Mutating an antibody against YjcQ

The target is the YjcQ protein of Flavonifractor plautii: MEEYLNVYRCFYRVVGQLVARREFLTYQRQTSNSKAYEIAPARSVKELLEEQPLEQAQNMLQVWAAAGLVEAEPEIVVNTTVQGRTVRAIRFQRAAVSLVKDFIY

The starting antibody Fv, numbered sequentially along each chain, is: VH: EVQLEQSGAELMKPGASVKISCKATGYSIKNGNTEWIKQRPGHSLEWIGEIHIMIEFEYYNEKVKGKVTFTADASSNTAYMQLSSLTSEDSAVYYCARFGRRGAYWGQGTTLTVSS VL: DIELTQSPATLSVTPGDSVSLSCRASQSVSDKLHWYQQKSHESPRLLIKYATQSVSGIPSRFSGSGSGTDFTLSINSVETEDFGVYFCQQTAQLPLTFGGGTKLDIK

Folding the sequences together gives this model.
Amino acid sequence: MEEYLNVYRCFYRVVGQLVARREFLTYQRQTSNSKAYEIAPARSVKELLEEQPLEQAQNMLQVWAAAGLVEAEPEIVVNTTVQGRTVRAIRFQRAAVSLVKDFIY
Amino acid sequence: EVQLEQSGAELMKPGASVKISCKATGYSIKNGNTEWIKQRPGHSLEWIGEIHIMIEFEYYNEKVKGKVTFTADASSNTAYMQLSSLTSEDSAVYYCARFGRRGAYWGQGTTLTVSS
Amino acid sequence: DIELTQSPATLSVTPGDSVSLSCRASQSVSDKLHWYQQKSHESPRLLIKYATQSVSGIPSRFSGSGSGTDFTLSINSVETEDFGVYFCQQTAQLPLTFGGGTKLDIK
Repeated sequence: MEEYLNVYRCFYRVVGQLVARREFLTYQRQTSNSKAYEIAPARSVKELLEEQPLEQAQNMLQVWAAAGLVEAEPEIVVNTTVQGRTVRAIRFQRAAVSLVKDFIY
Repeated sequence: EVQLEQSGAELMKPGASVKISCKATGYSIKNGNTEWIKQRPGHSLEWIGEIHIMIEFEYYNEKVKGKVTFTADASSNTAYMQLSSLTSEDSAVYYCARFGRRGAYWGQGTTLTVSS
Repeated sequence: DIELTQSPATLSVTPGDSVSLSCRASQSVSDKLHWYQQKSHESPRLLIKYATQSVSGIPSRFSGSGSGTDFTLSINSVETEDFGVYFCQQTAQLPLTFGGGTKLDIK
């Protein structure tokens, strides 16, 4: 119970900050990926995780992937093309990000 | 009904500090952002920044770096903005606001006058 | 910073006229452009959210259009209570920014 709550609290804080900082990248065209995911630079996600208490942040990306909050196939951190540039990014499930947006706005 | 009530007008001398309050009713400030906006006569509206308690987020416009500090007190449901080292350029009306997906709500404004 | 340029700066009209106010963004803000009205000695009042969406309690004569960089606020059959300053705001990117405003004067 406490372990489960800590995972979702960390997700709420990190994703909430990504939303507030406007760090989620915008697809230029709608695709199956743009319908399924919100994408954020891996650097931004990792920096925000480093600001969390050490116990909460350890292996958090793998924990989120196991919980179905981020996409892990083929990898959690992937190269993606946004506005003609290649960015190392993490794909967040759009429904999960939308719930966070509903709580902070 | 969402309402934001700000503290009253302030007359200050250069070099002083001032703290403007923004009391919310109709929602909990810990669950939403509080925005701060400056309006000088003859100038565009200037977004100062925002604070969100629950996601532990603060953002300050680069133009006010080092001048402004946001705090909030969840128990009184009140947000605060402190301005330090006041100059005549800080004379303005200051608003707090909540910009949400369902709407935007503004306080009534707090007039700050800084004169020698 | 995303710059929002509003035009015209001032517009004088007779009640009953229909008007369009322009807001142009220096880069795309998608639909994250909002319109406000501010009357003398009052706080701003939200009229249109997300470029085109209506706001509860706002008369239907106010409507918004556009996306990306070019946005329009339309007032169909202006009333004497509509005078004041209208400004746009983008929320797509930090820092949030506002246009310089269009003053609507009623003849």

All structures and binding outcomes here come from prediction, not measurement.

Q: Heavy Arg98, at the base of CDR-H3, only grazes target Ile104 and Tyr105. What happens when it is mutated to Ile?

A: The variant is a poorer predicted binder, and the starting design remains the parent. The antibody can no longer be placed on the target with confidence. The slight original contacts do not explain this, though a short, branched side chain may support the loop less well than a long one.

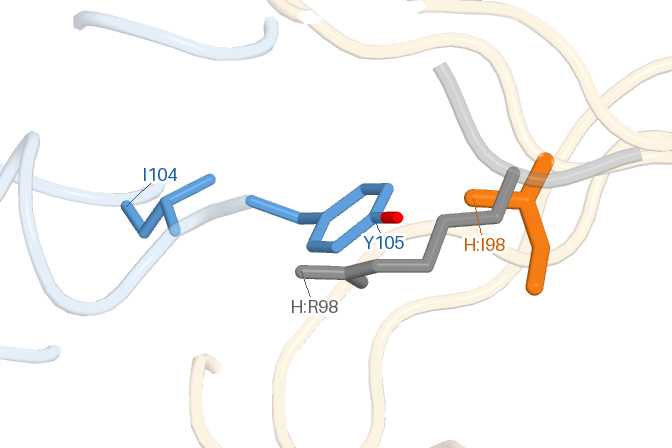
Heavy Arg98 to Ile near target Ile104 and Tyr105, with the old side chain in gray, the new one in orange and target residues in blue. The close-ups each come from a single predicted structure, whose polar contacts are dashed; the description keeps to bonds found in a majority of the models.

Q: Heavy Phe57 in CDR-H2 rests against target Gln17, Ala20 and Arg21, while light Leu94 in CDR-L3 skims target Ala20, Arg21 and Arg22. How does a variant with heavy Phe57 to Ile and light Leu94 to Met fare?

A: The modelled interaction gets much weaker, so neither mutation is kept. No reliable binding arrangement emerges. Losing a broad ring against the target helix is a plausible cause, but the two mutations cannot be judged separately here.

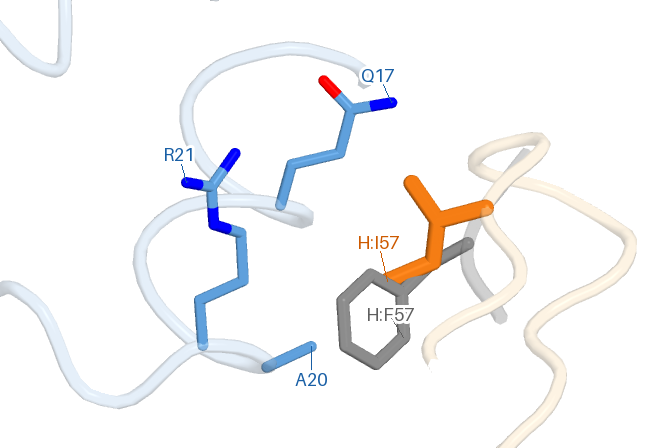
Heavy Phe57 to Ile, shown with target Gln17, Ala20 and Arg21.

Q: Heavy Asn33 in CDR-H1 makes faint contact with target Ile104 and Tyr105. What does Asn33 to Val do?

A: It is computed to be favorable, and this variant becomes the parent. The valine settles against target Tyr105. A compact nonpolar side chain probably suits that aromatic neighbor better than an amide, which gives up hydrogen bonds to water when it is buried.

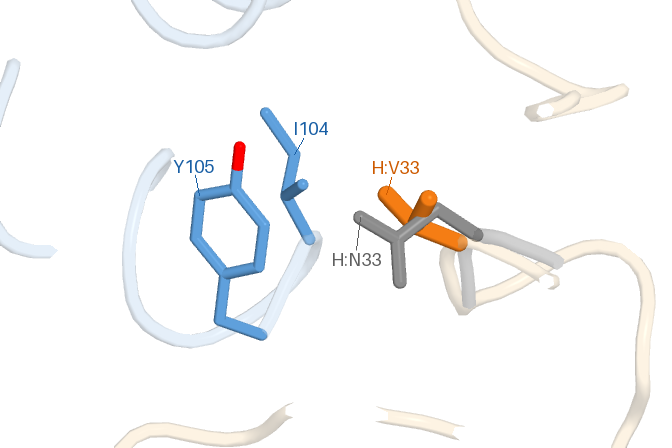
Heavy Asn33 to Val beside target Ile104 and Tyr105.

Q: Light Ala92 in CDR-L3 just brushes target Arg22. How does Ala92 to Gln compare with the parent?

A: The two are about level in the prediction, and the alanine stays. Glutamine also no more than brushes target Arg22, so its extra length and polar tip appear to find nothing useful to do.

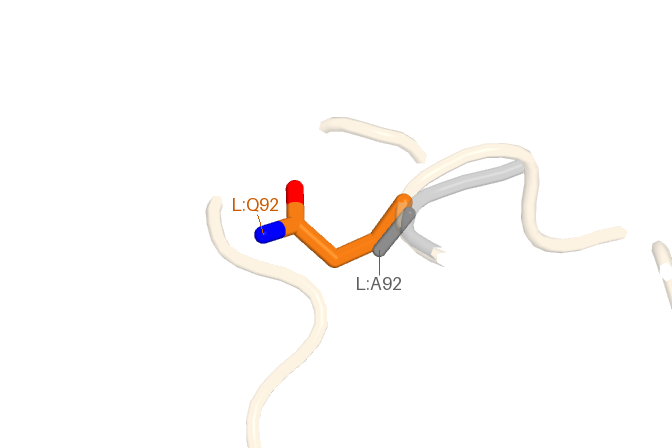
Light Ala92 to Gln, with no target residue close enough to be drawn.

Q: Light Leu94 lies at the fringe of target Ala20, Arg21 and Arg22. What follows from Leu94 to His alone?

A: The variant comes out far behind in the prediction and is dropped. Histidine retains slight contact with target Ala20 and Arg22 but none with Arg21. So small a change hardly accounts for the result. The leucine may help shape its own loop or the junction of the two antibody chains.

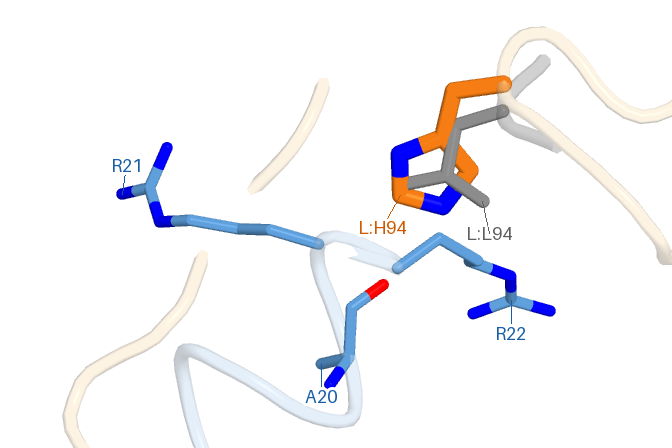
Light Leu94 to His, shown with target Ala20, Arg21 and Arg22.

Q: Suppose the same light Leu94, loosely touching target Ala20, Arg21 and Arg22, becomes Arg. What is the result?

A: This is a much poorer predicted binder, and leucine is retained. The model finds no dependable placement for the antibody. A positive charge beside two target arginines could be repelled, but the histidine result suggests a wider need for a nonpolar side chain of leucine's shape.

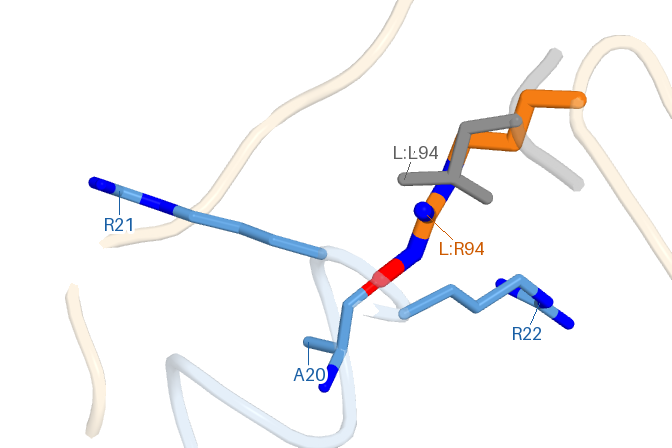
Light Leu94 to Arg near target Ala20, Arg21 and Arg22.

Q: Heavy Arg101 in CDR-H3 forms a salt bridge with target Asp102 and leans on target Tyr105. What is the effect of Arg101 to Phe?

A: The modelled interaction is essentially unchanged, and the parent stands. The salt bridge disappears, and the ring lies against target Lys101 and Tyr105. Nonpolar contact seems to make up for the lost charge pair, which may be worth little if it is exposed to water.

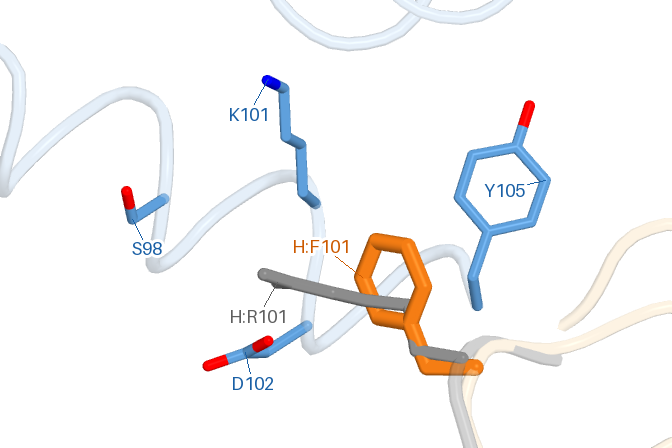
Heavy Arg101 to Phe with target Ser98, Lys101, Asp102 and Tyr105.

Q: Heavy Phe57 covers target Gln17, Ala20 and Arg21. How does Phe57 to Trp fare?

A: It is roughly equal by the score and is not carried forward. Tryptophan covers the same target residues. Nearby, heavy Met54 gains contact with target Phe103, while heavy Ile55 loses target Tyr12. Either aromatic ring appears broad enough for this patch of helix.

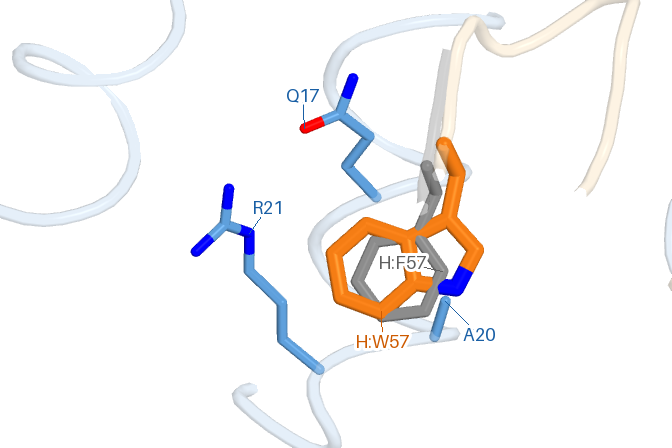
Heavy Phe57 to Trp against target Gln17, Ala20 and Arg21.

Q: Heavy Ile55 in CDR-H2 nestles among target Tyr12, Arg13, Gly16 and Gln17, and makes a backbone hydrogen bond to Gln17. What happens with Ile55 to Leu?

A: The mutation is computed to be strongly unfavorable, so isoleucine stays. Leucine keeps the hydrogen bond and touches target Tyr12, Gly16 and Ile104, but no longer fits against Arg13 or Gln17. Heavy His52 loses target Ile104, and heavy Glu56 loses its backbone hydrogen bond to target Gln17.

A new salt bridge from heavy Glu50 to target Arg22 and closer contact between light Leu94 and target Arg21 do not compensate. Target Gly16, having no side chain, leaves a hollow on the helix, and moving the branch point of the residue that fills it probably shifts the whole loop.

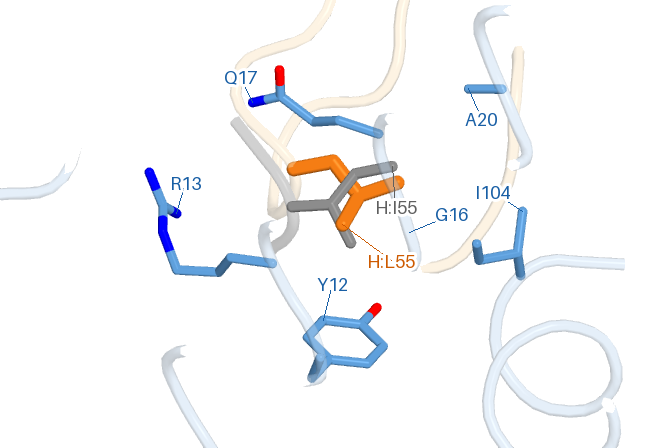
Heavy Ile55 to Leu among target Tyr12, Arg13, Gly16, Gln17, Ala20 and Ile104.

Q: Heavy Met54 in CDR-H2 makes a backbone hydrogen bond to target Arg13, and heavy Phe99 in CDR-H3 grazes target Tyr105. What comes of Met54 to Phe together with Phe99 to Gln?

A: The variant is superior by the score, and both mutations enter the parent. Heavy Phe54 keeps the hydrogen bond and fits against target Arg9, Tyr12, Arg13 and Phe103, whereas heavy Gln99 still only grazes target Tyr105. Heavy Asn31 gains target Phe103, heavy His52 trades target Ile104 for Ala20 and Tyr105, and heavy Ile55 loses target Tyr12.

A ring is well suited to lying among aromatic residues and the flat ends of arginines. That suggests an explanation, but neither mutation is tested alone, so the credit belongs to the pair.

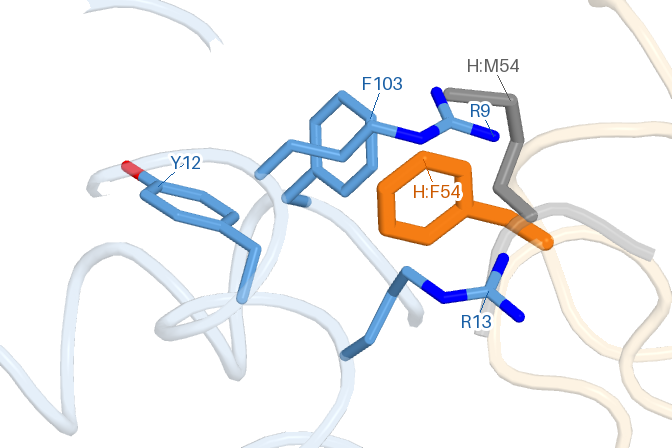
Heavy Met54 to Phe with target Arg9, Tyr12, Arg13 and Phe103.

Q: In this parent, heavy Phe57 still spans target Gln17, Ala20 and Arg21. What does Phe57 to Thr do?

A: The modelled interaction gets far weaker, and the variant is discarded. Threonine reaches only target Gln17, leaving heavy Tyr59 to take up Ala20 and Arg21. Heavy Phe54 loses its side-chain contact with target Arg9 and Arg13, and heavy Ile55 loses its hydrogen bond to target Gln17. A large ring at position 57 appears to keep the neighboring residues seated as well.

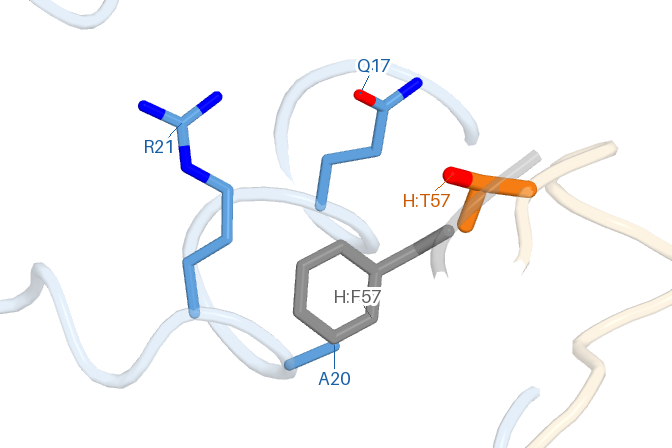
Heavy Phe57 to Thr, shown with target Gln17, Ala20 and Arg21.

Q: Heavy Ile55 now touches target Arg13, Gly16, Gln17 and Ile104, with a backbone hydrogen bond to Gln17, and heavy Phe57 lies over target Gln17, Ala20 and Arg21. How does Ile55 to Ser with Phe57 to Ile fare?

A: It comes out far behind in the prediction, and the parent is unchanged. The complex cannot be modelled with confidence. Both mutations remove nonpolar bulk from the loop that grips the target helix, which probably undermines the fit, though their shares are unknown.

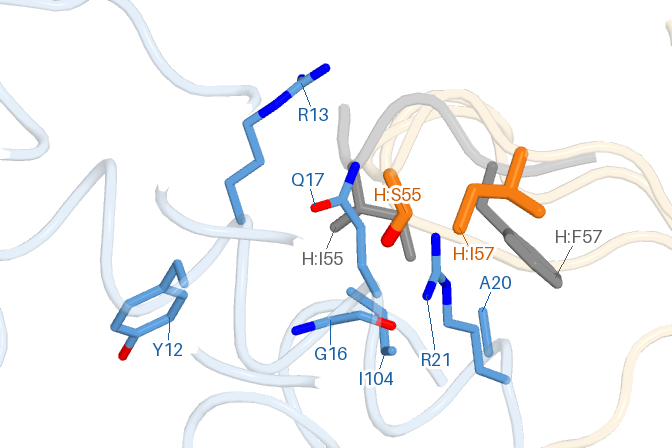
Heavy Ile55 to Ser and Phe57 to Ile near target Tyr12, Arg13, Gly16, Gln17, Ala20, Arg21 and Ile104.

Q: Heavy Glu56 in CDR-H2 lies along target Arg13, forms a salt bridge with it and makes a backbone hydrogen bond to target Gln17. What is the effect of Glu56 to Asp?

A: The mutation is computed to be about neutral, and glutamate stays. The shorter aspartate keeps the hydrogen bond but loses both interactions with target Arg13. The direct salt bridge thus seems dispensable, although the negative charge may still help from a distance.

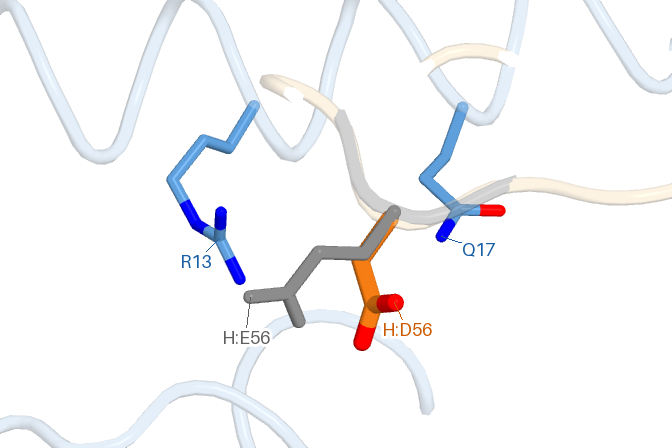
Heavy Glu56 to Asp with target Arg13 and Gln17.

Q: Heavy Gly32 in CDR-H1 has only marginal contact with target Ile104. What happens with Gly32 to Lys?

A: The variant is a better predicted binder and becomes the parent. Lysine donates hydrogen bonds to the backbone of target Asp102, Phe103 and Tyr105, and lies against Phe103 and Tyr105. Heavy His52 regains target Ile104, while heavy Arg101 loses some close contact with target Asp102.

The target's last helix ends here, leaving backbone oxygens without their usual partners. A long side chain with a positive tip can plausibly cap them while its carbon stem shelters against the rings.

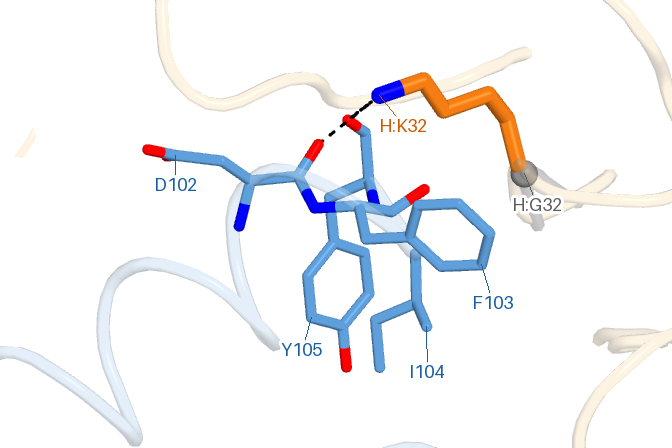
Heavy Gly32 to Lys beside target Asp102, Phe103, Ile104 and Tyr105.

Q: Heavy Arg98 now rests on target Tyr105 and hydrogen-bonds to its backbone. Heavy Arg101 has a salt bridge with target Asp102 and a hydrogen bond to target Ser98, and presses against the like-charged target Lys101. What results from heavy Arg98 to Phe with Arg101 to Lys?

A: Predicted binding is about the same, and neither mutation is kept. Heavy Phe98 touches target Tyr105 without the hydrogen bond. Heavy Lys101 keeps the salt bridge but leaves target Ser98 and Lys101. Elsewhere, heavy Lys32 gains target Ile104, heavy Phe54 loses target Tyr12, and heavy Glu56 loses target Arg13.

Relief of charge repulsion may offset the lost bonds. Since Phe is tolerated at heavy position 98 in this pairing and Ile was not in the starting design, size or shape may matter more there than charge.

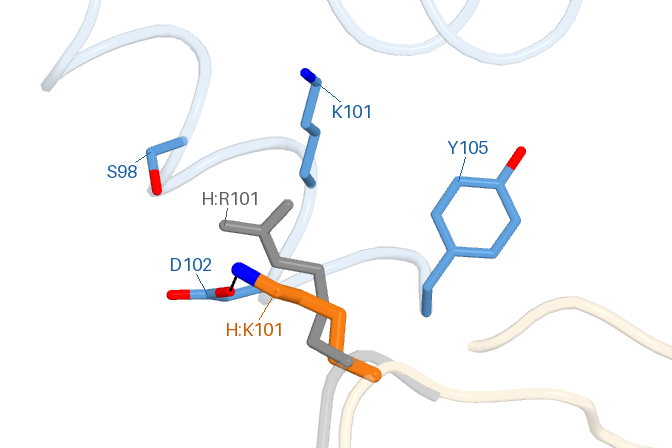
Heavy Arg101 to Lys with target Ser98, Lys101, Asp102 and Tyr105.

The best design overall carries heavy Gly32 to Lys, Asn33 to Val, Met54 to Phe and Phe99 to Gln. It is a far better predicted binder than the start, with a confidently modelled interface. Its sequence is: VH: EVQLEQSGAELMKPGASVKISCKATGYSIKNKVTEWIKQRPGHSLEWIGEIHIFIEFEYYNEKVKGKVTFTADASSNTAYMQLSSLTSEDSAVYYCARQGRRGAYWGQGTTLTVSS VL: DIELTQSPATLSVTPGDSVSLSCRASQSVSDKLHWYQQKSHESPRLLIKYATQSVSGIPSRFSGSGSGTDFTLSINSVETEDFGVYFCQQTAQLPLTFGGGTKLDIK

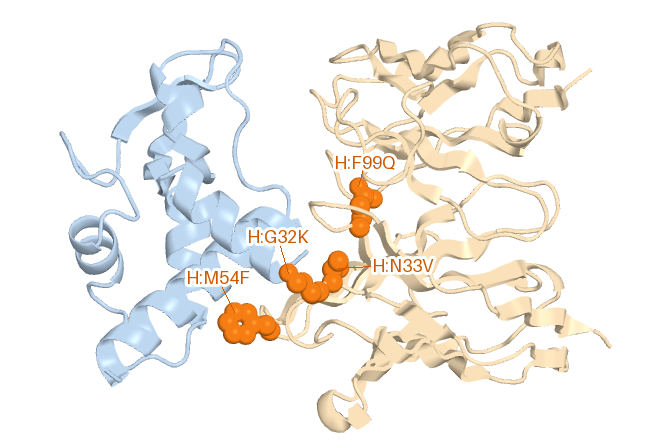
The whole final complex, with the target in pale blue, the binder in pale orange and the side chains that differ from the start as orange spheres.

The predictions favor a binder that grips the target helix from Arg9 to Arg21 together with the target's last few residues. On the helix, they favor isoleucine at heavy 55 over target Gly16 and a large aromatic ring at heavy 57 over target Gln17, Ala20 and Arg21. Phenylalanine at heavy 54 also fits well, though its predicted benefit is seen only alongside heavy Gln99. At the target's end, they favor lysine at heavy 32 to meet the backbone oxygens and valine at heavy 33 against target Tyr105.

Heavy 56 and 101 and light 92 accept the substitutions tried, and neither the salt bridge to target Arg13 nor that to Asp102 appears essential. The changes to avoid, as modelled, are shrinking the ring at heavy 57, altering the shape of heavy Ile55 even to leucine, putting isoleucine at heavy 98, and replacing light Leu94 with histidine or arginine.